Q: The target is the type VI secretion system protein VasD from Reinekea: MFVTGKNISRRLKFGSSLCVLLFLLGCSSPSLKVQLEAQSQLNQDVQGDSYSVLVRFYQLTDPAIFEKASKSSLFNEDESLLGVTLVGKEELMVSPGLATELNMPKVDETRYLGVVAFYRDASSKNQMAVAKVKSGKLAKTTKLDLLLNKNELFLTYQ

The starting minibinder is: SSSDEEVTEEELEKARKEVEQYLREYLKQQGYSEEEIEEKIKKYNAGAQEKDRQDFLKEYLKNPEAYKSPSYLMYVEANFIPQ

Modelled complex:
């Protein structure tokens, strides 16, 4: 994601401390942590210029529809295509050289994380990946590495 | 599949301009200054001859209404404005 450099400002008007207390009542909800790293030579055209790439993250109950989907159908029709298997969706514009940690609240029904990158050259392999999400009683956080290179992505467990 | 043979250069030029206008509106909503927007649009237009751009515009013409969506315009910003 290109972070615009705009910090969420300290323009919060503290008229009441109740908002802070509500966050402390937040939960021990499990999360998905994705360490994202993009190469500086990312999504290149034939002249060697680098471009950002749009990446979507799907929280899924079952991976089969996603795994069989074309990238075109995911781009255009993902919600209707994935149907009831889709329980969460995030998207991010990833700039060349970005290195960041994404912390996504896990939906209870989630069993898999599907990732697709919409590169300029969609003919390359490895532009989609799936990882199983842990749902164990004590180990609630799934930690993943997502690596983006010129025209491929790789999703692995930490 | 073979419908690409019916798209004229004139249609592609109109599609490019339509997408440019949607992109301008999107970038304004994202908070870019007018100077930043013009620089980004200049880069977008400089790539008009790329095969990938022409293929994209043919896909745009199949469903132009979709490109009022922010997700589609994020794709355009990412893939057609070089860094």
């Amino acid at each position: 994601m290109f972070v615009t450099g705009k910090n969420i400002s300290r323009r919060l008007k503290f008229g009441s401390s109740l908002c802070v207390l509500l966050f402390l009542l937040g939960c021990s909800s499990p999360s998905l942590k994705v360490q994202l790293e993009a190469q500086s030579q990312l999504n290149q055209d034939v002249q060697g210029d680098s471009y950002s790439v749009l990446v979507r993250f799907y929280q899924l109950t079952d991976p089969a529809i996603f795994e069989k989907a074309s990238k075109s159908s995911l781009f255009n029709e993902d919600e209707s295509l994935l149907g009831v298997t889709l329980v969460g969706k995030e998207e991010l514009m990833v700039s060349p050289g970005l290195a960041t940690e994404l912390n996504m609240p896990k939906v209870d029904e989630t069993r898999y994380l599907g990732v697709v990158a919409f590169y300029r050259d969609a003919s390359s392999k490895n532009q989609m990946a799936v990882a199983k999400v842990k749902s164990g009683k004590l180990a609630k956080t799934t930690k993943l590495d997502l690596l983006l290179n010129k025209n491929e992505l790789f999703l692995t467990y930490q | 599949s073979s419908s690409d043979e019916e798209v004229t250069e004139e249609e592609l030029e109109k599609a490019r301009k339509e997408v440019e206008q949607y992109l301008r509106e999107y970038l304004k909503q994202q908070g870019y200054s007018e100077e930043e927007i013009e620089e980004k649009i200049k880069k977008y237009n400089a790539g008009a001859q790329e095969k990938d751009r022409q293929d994209f515009l043919k896909e745009y013409l199949k469903n132009p209404e979709a490109y009022k969506s922010p997700s589609y315009l994020m794709y355009v910003e990412a893939n057609f404005i070089p860094q």

A: All structures and binding effects here come from computation rather than measurement.

Q: What happens with A to I at position 78 and I to W at position 81 of the binder?

A: The predicted effect is strongly negative. In the binder's fifth helix, A78 nestles against target S52, V53 and M93 and forms a backbone hydrogen bond with S52. Isoleucine loses that bond and reaches toward L54 and F118 instead. The binder shifts, and its S71 and Y72 lose their hydrogen bonds to the target. Position 81 only grazes target Y51 either way, so crowding at 78 seems the likelier cause.

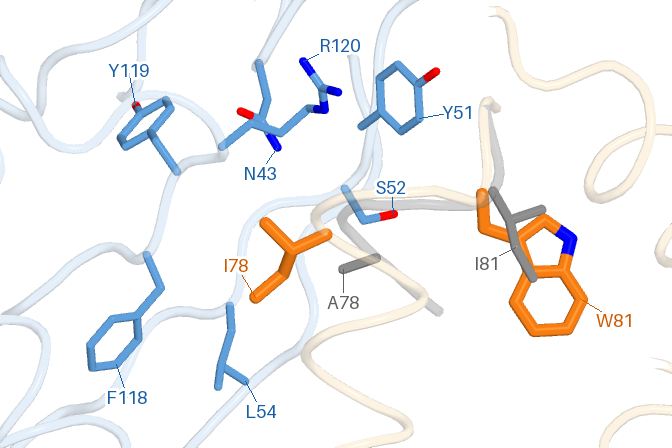
A to I at 78 and I to W at 81 near target Y51, S52, L54 and F118, with old side chains gray, new ones orange and target residues blue. Each close-up shows one of several predicted models, with close polar atoms joined by dashes; a bond that most other predictions lack is treated as absent in the text.

Q: What about E to L at position 77 with N to K at position 79?

A: This candidate is predicted to be very damaging, and no reliable binding arrangement emerges. Binder E77 rests against target M93, while N79 hydrogen-bonds to target N43 and the backbone of F118 and R120. Lysine probably cannot replace that compact amide and brings positive charge near R120, though neither swap is tested alone.

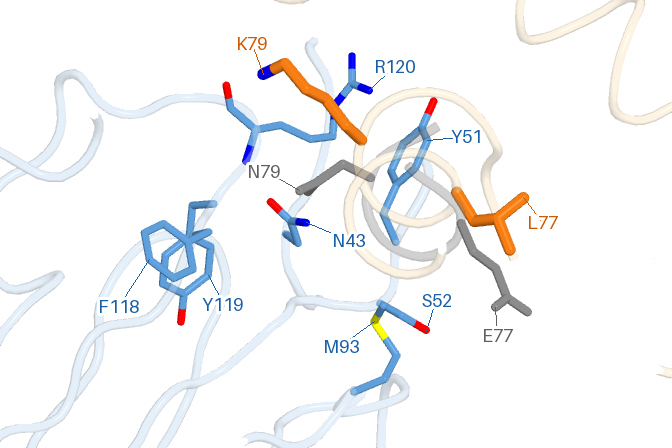
N to K at 79 and E to L at 77 near target N43, M93, F118 and R120.

Q: And E to Q at position 77 with Q to F at position 83?

A: The pair is predicted to strengthen binding, so it becomes the parent sequence. Q77 keeps the contact with target M93 while shedding a charge. At the binder's tip, phenylalanine gives up a hydrogen bond to target S52 but lies against S95 and P96, retaining the backbone bond to S50. Either swap could supply the gain.

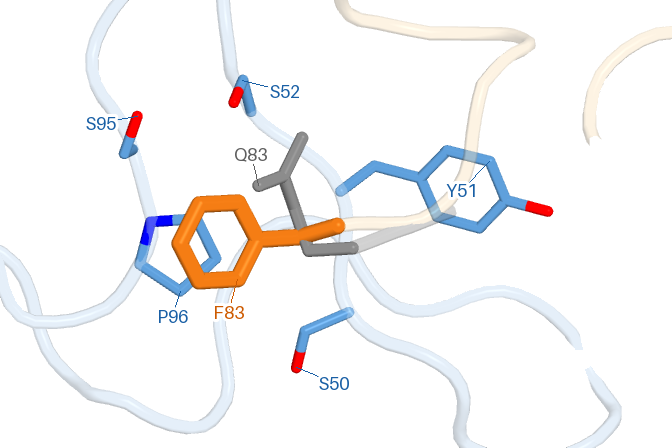
Q to F at 83 near target S50, S52, S95 and P96.

Q: How does M to V at position 74 fare alongside A to K at position 78?

A: They are expected to hurt badly, leaving no dependable model of the complex. Binder M74 lies against target L54 and M93, which valine may be too short to span. Lysine puts a long, charged chain into alanine's snug spot.

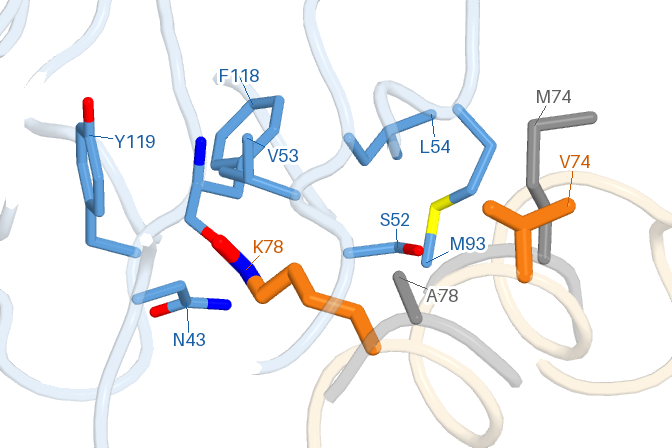
A to K at 78 and M to V at 74 near target S52, V53, L54 and M93.

Q: What comes of Q to K at position 49 and F to Q at position 83?

A: The predicted effect is negative. Binder Q49 only brushes target D45 and R120, and lysine makes no lasting contact. Q83 regains its hydrogen bond to target S52 but leaves S95. These contacts do not clearly explain the decline.

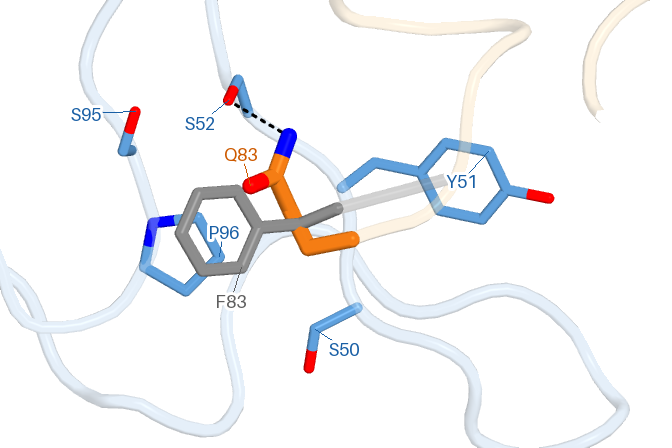
F to Q at 83 near target Y51, S52, S95 and P96.

Q: Take Y to L at position 75, N to I at 79, F to Y at 80 and F to P at 83.

A: Together they are predicted to weaken binding severely, with no trustworthy placement on the target. Binder Y75 loses the ring that meets target F75 and F118. Isoleucine cannot make N79's side-chain hydrogen bonds, and proline lacks a backbone NH to offer target S50. Position 80 is peripheral, but blame cannot be assigned to one swap.

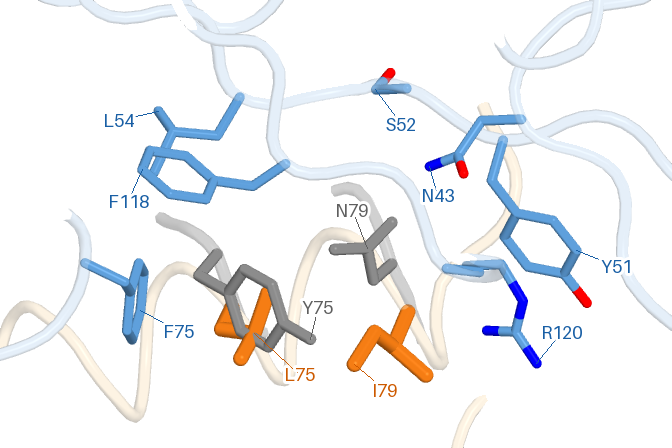
N to I at 79 and Y to L at 75 near target N43, F75, F118 and R120.

Q: What about S to Q at position 71, A to S at 78, N to A at 79 and I to V at 81?

A: This set is expected to hurt greatly. Q71 trades a hydrogen bond with target E91 for bonds to R56 and the F75 backbone. S78 slips off target S52 and V53, A79 loses the bonds to N43 and F118, and V81 remains marginal. Binder D52 also loses its salt bridge to target R120, and binder Y75 leaves F118, suggesting a general loosening.

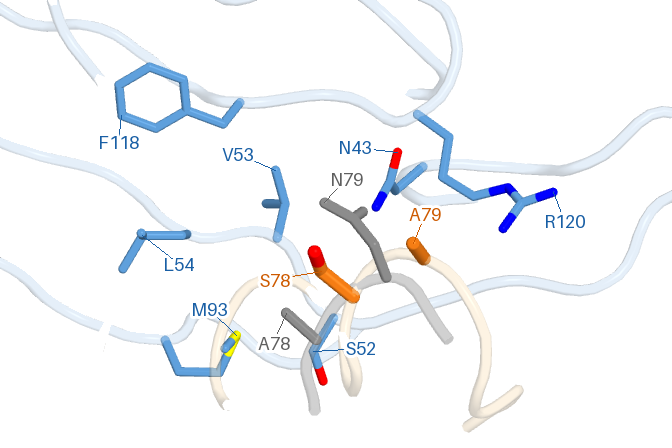
A to S at 78 and N to A at 79 near target N43, S52, V53 and F118.

Q: And F to E at position 80 with I to Q at position 81?

A: The predicted effect is sharply negative, and no convincing complex forms. Both original residues only skim target Y51, with F80 also near R120, so lost contacts explain little. These hydrophobic side chains may instead support the binder's own shape.

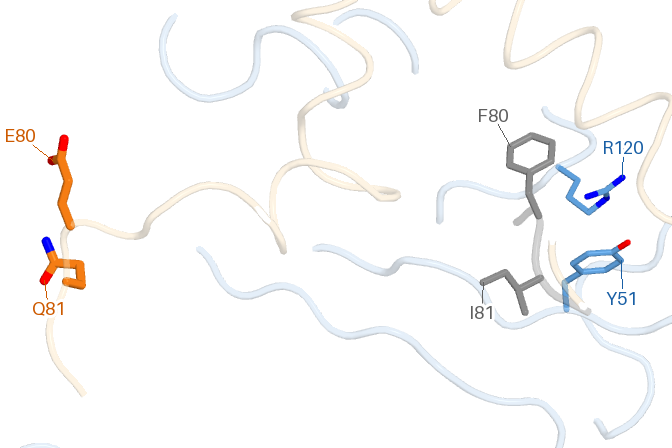
I to Q at 81 and F to E at 80, laid onto the earlier design's pose, near target Y51 and R120.

Q: What follows from A to L at position 48, Q to L at 49, Y to A at 72 and F to L at 83?

A: The combination is predicted to be highly damaging. Positions 48 and 49 hardly engage the target before or after. A72 still touches target F75 but cannot make tyrosine's hydrogen bond to N76, and L83 keeps P96 while losing the backbone bond to S50. Binder N79 also loses its bond to target F118. A new contact between binder Y67 and target F75 apparently cannot compensate.

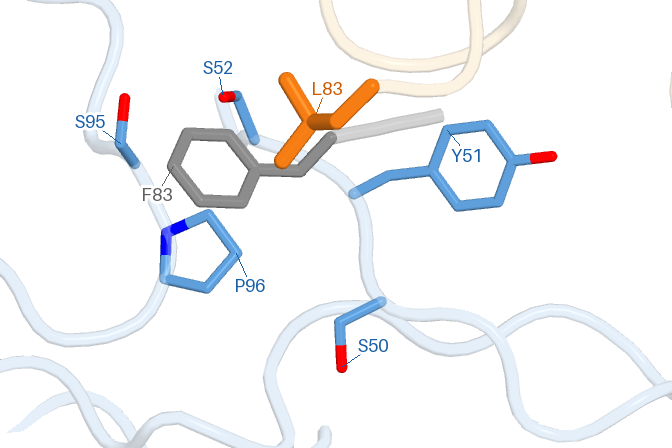
F to L at 83 near target S50, S95 and P96.

Q: How about Q to E at position 77 and A to L at position 78?

A: They are predicted to weaken binding drastically, and the binder finds no reliable position. Glutamate at 77 sits against target M93 in the starting design, so suspicion falls on leucine, probably too bulky beside target S52 and V53.

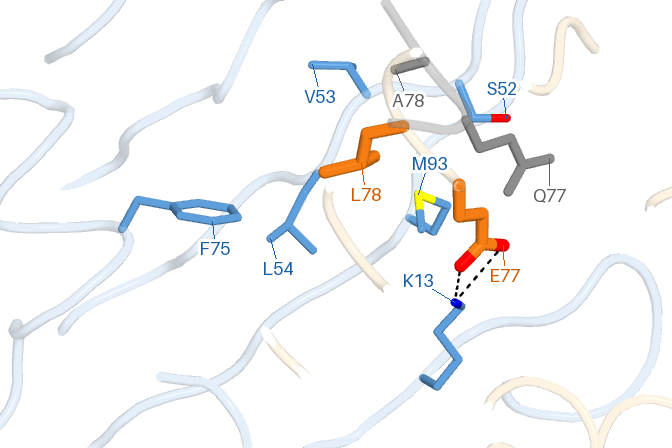
A to L at 78 and Q to E at 77 near target S52, V53 and M93.

Q: Consider E to P at position 9, E to D at 50, D to F at 52 and F to Q at 83.

A: This candidate is predicted to be advantageous and becomes the parent sequence. Binder D50 gains a salt bridge to target R120, while binder F52 replaces its old salt bridge with packing against that arginine, a good partner for aromatic rings. Q83 again hydrogen-bonds to target S52, and position 9 stays off the interface. Since the swap at 83 also appears in a losing candidate, the changes around R120 are a plausible, unproven source of the gain.

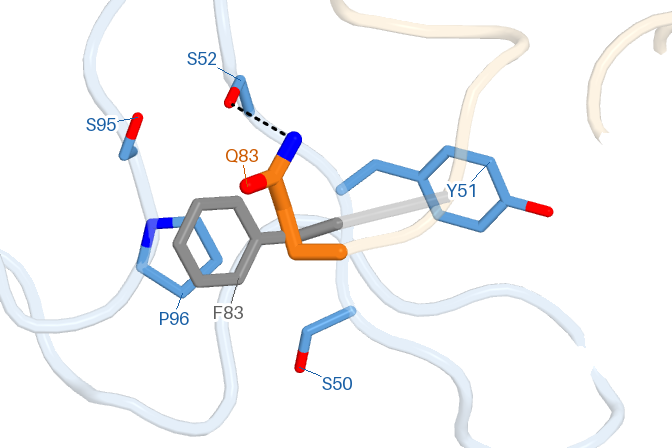
F to Q at 83 near target S50, Y51, S52 and P96.

Q: What about M to F at position 74 and P to W at position 82?

A: The pair is expected to hurt severely, yielding no credible bound structure. Flexible M74 fits against target L54, L92 and M93, where a rigid ring may not. Tryptophan also removes the proline that rests on target Y51 and may shape the binder's tail.

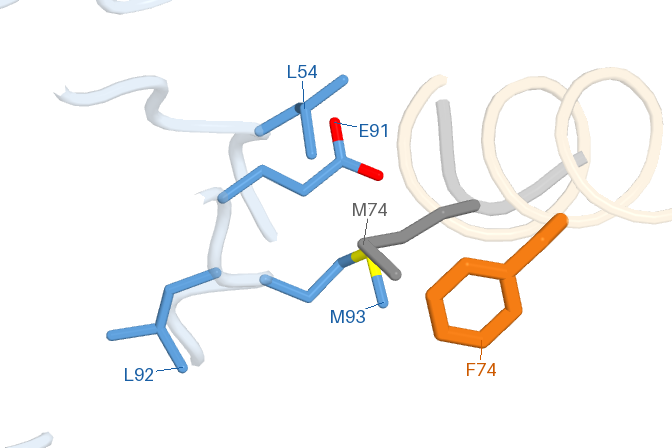
M to F at 74 near target L54, L92 and M93.

Q: And A to T at position 78 with F to L at position 80?

A: The predicted effect is heavily negative. Threonine keeps alanine's neighbors and adds target L54, but loses the backbone bond to S52, perhaps because its branch holds the chains apart. L80 stays at the fringe near target Y51 and R120, though losing the ring could also matter.

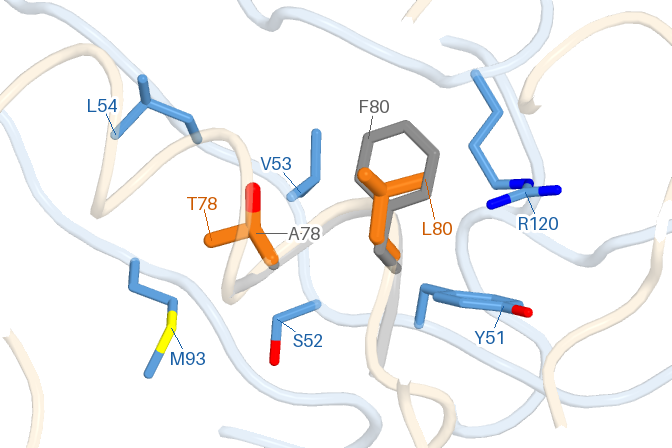
A to T at 78 and F to L at 80 near target Y51, S52, L54 and R120.

Q: What do Q to K at position 49 and R to F at position 53 do?

A: They are expected to help, and both enter the parent sequence. Neither binder position has a persistent target contact before or after. Binder Q83 gains packing against target S50, but the contacts leave the improvement largely unexplained.

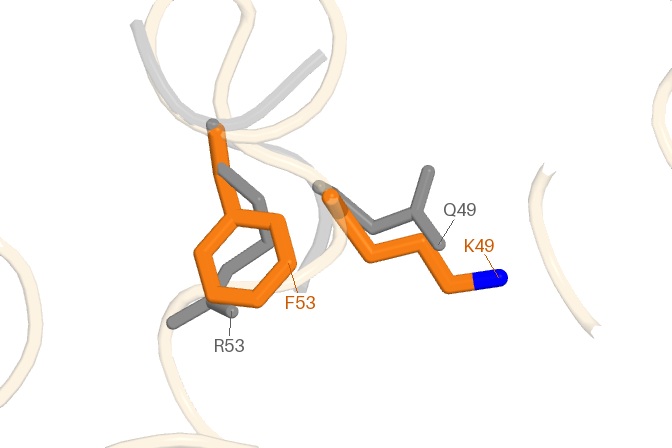
Q to K at 49 and R to F at 53, with no target residue close enough to be drawn.

Q: What about M to I at position 74 and I to L at position 81?

A: These swaps are predicted to be very damaging. I74 keeps target M93 but loses L54 and L92, and binder S71 loses a hydrogen bond to target R56. L81 still only grazes target Y51, so methionine's longer reach is probably what is missed.

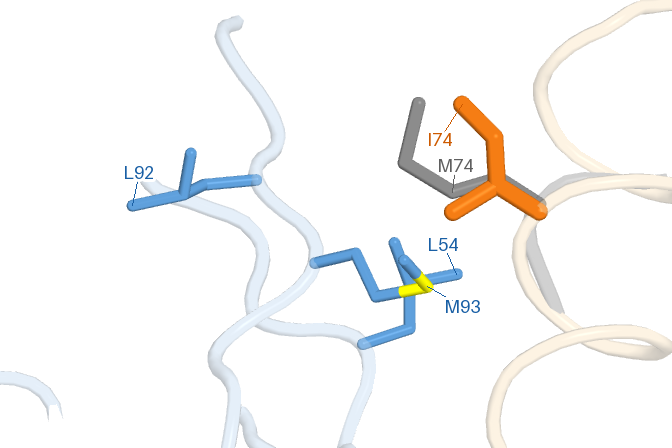
M to I at 74 near target L54, L92 and M93.

Q: Which design comes out best overall?

A: The parent sequence that gains K49 and F53 does, and it also carries P9, D50, F52 and Q77. It is predicted to bind far better than the start, with a confidently modelled interface: SSSDEEVTPEELEKARKEVEQYLREYLKQQGYSEEEIEEKIKKYNAGAKDKFFQDFLKEYLKNPEAYKSPSYLMYVQANFIPQ

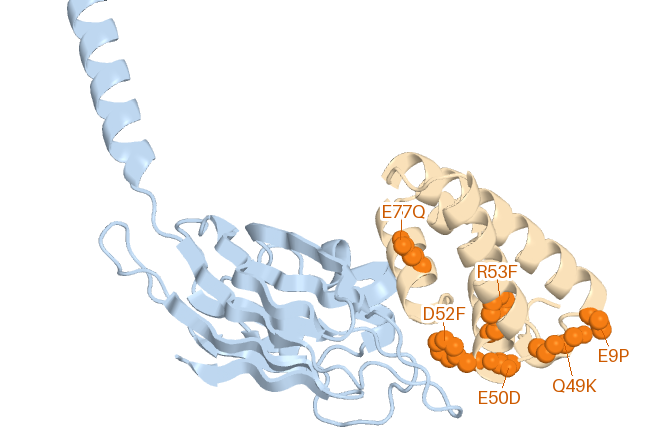
The whole final complex, with the target pale blue, the binder pale orange and side chains that differ from the start as orange spheres.

Q: What does this target want from a binder?

A: The predictions favor preserving the binder's fifth helix and tail. That means tiny alanine at 78 against target S52 and V53, flexible methionine at 74 across L54, L92 and M93, and asparagine at 79 bonding to N43 and the F118 backbone. Tyrosines at 72 and 75 cover target F75, serine at 71 bonds to R56 and E91, and proline at 82 meets Y51. Glutamine or phenylalanine at 83 keeps the backbone bond to target S50.

Predicted gains accompany edits around this core, including neutral glutamine at 77 and an aromatic ring at 52 against target R120. The predictions argue against enlarging 78, putting branched or aromatic side chains at 74, replacing N79, or making 80 and 81 polar, although all of this evidence comes from combined swaps.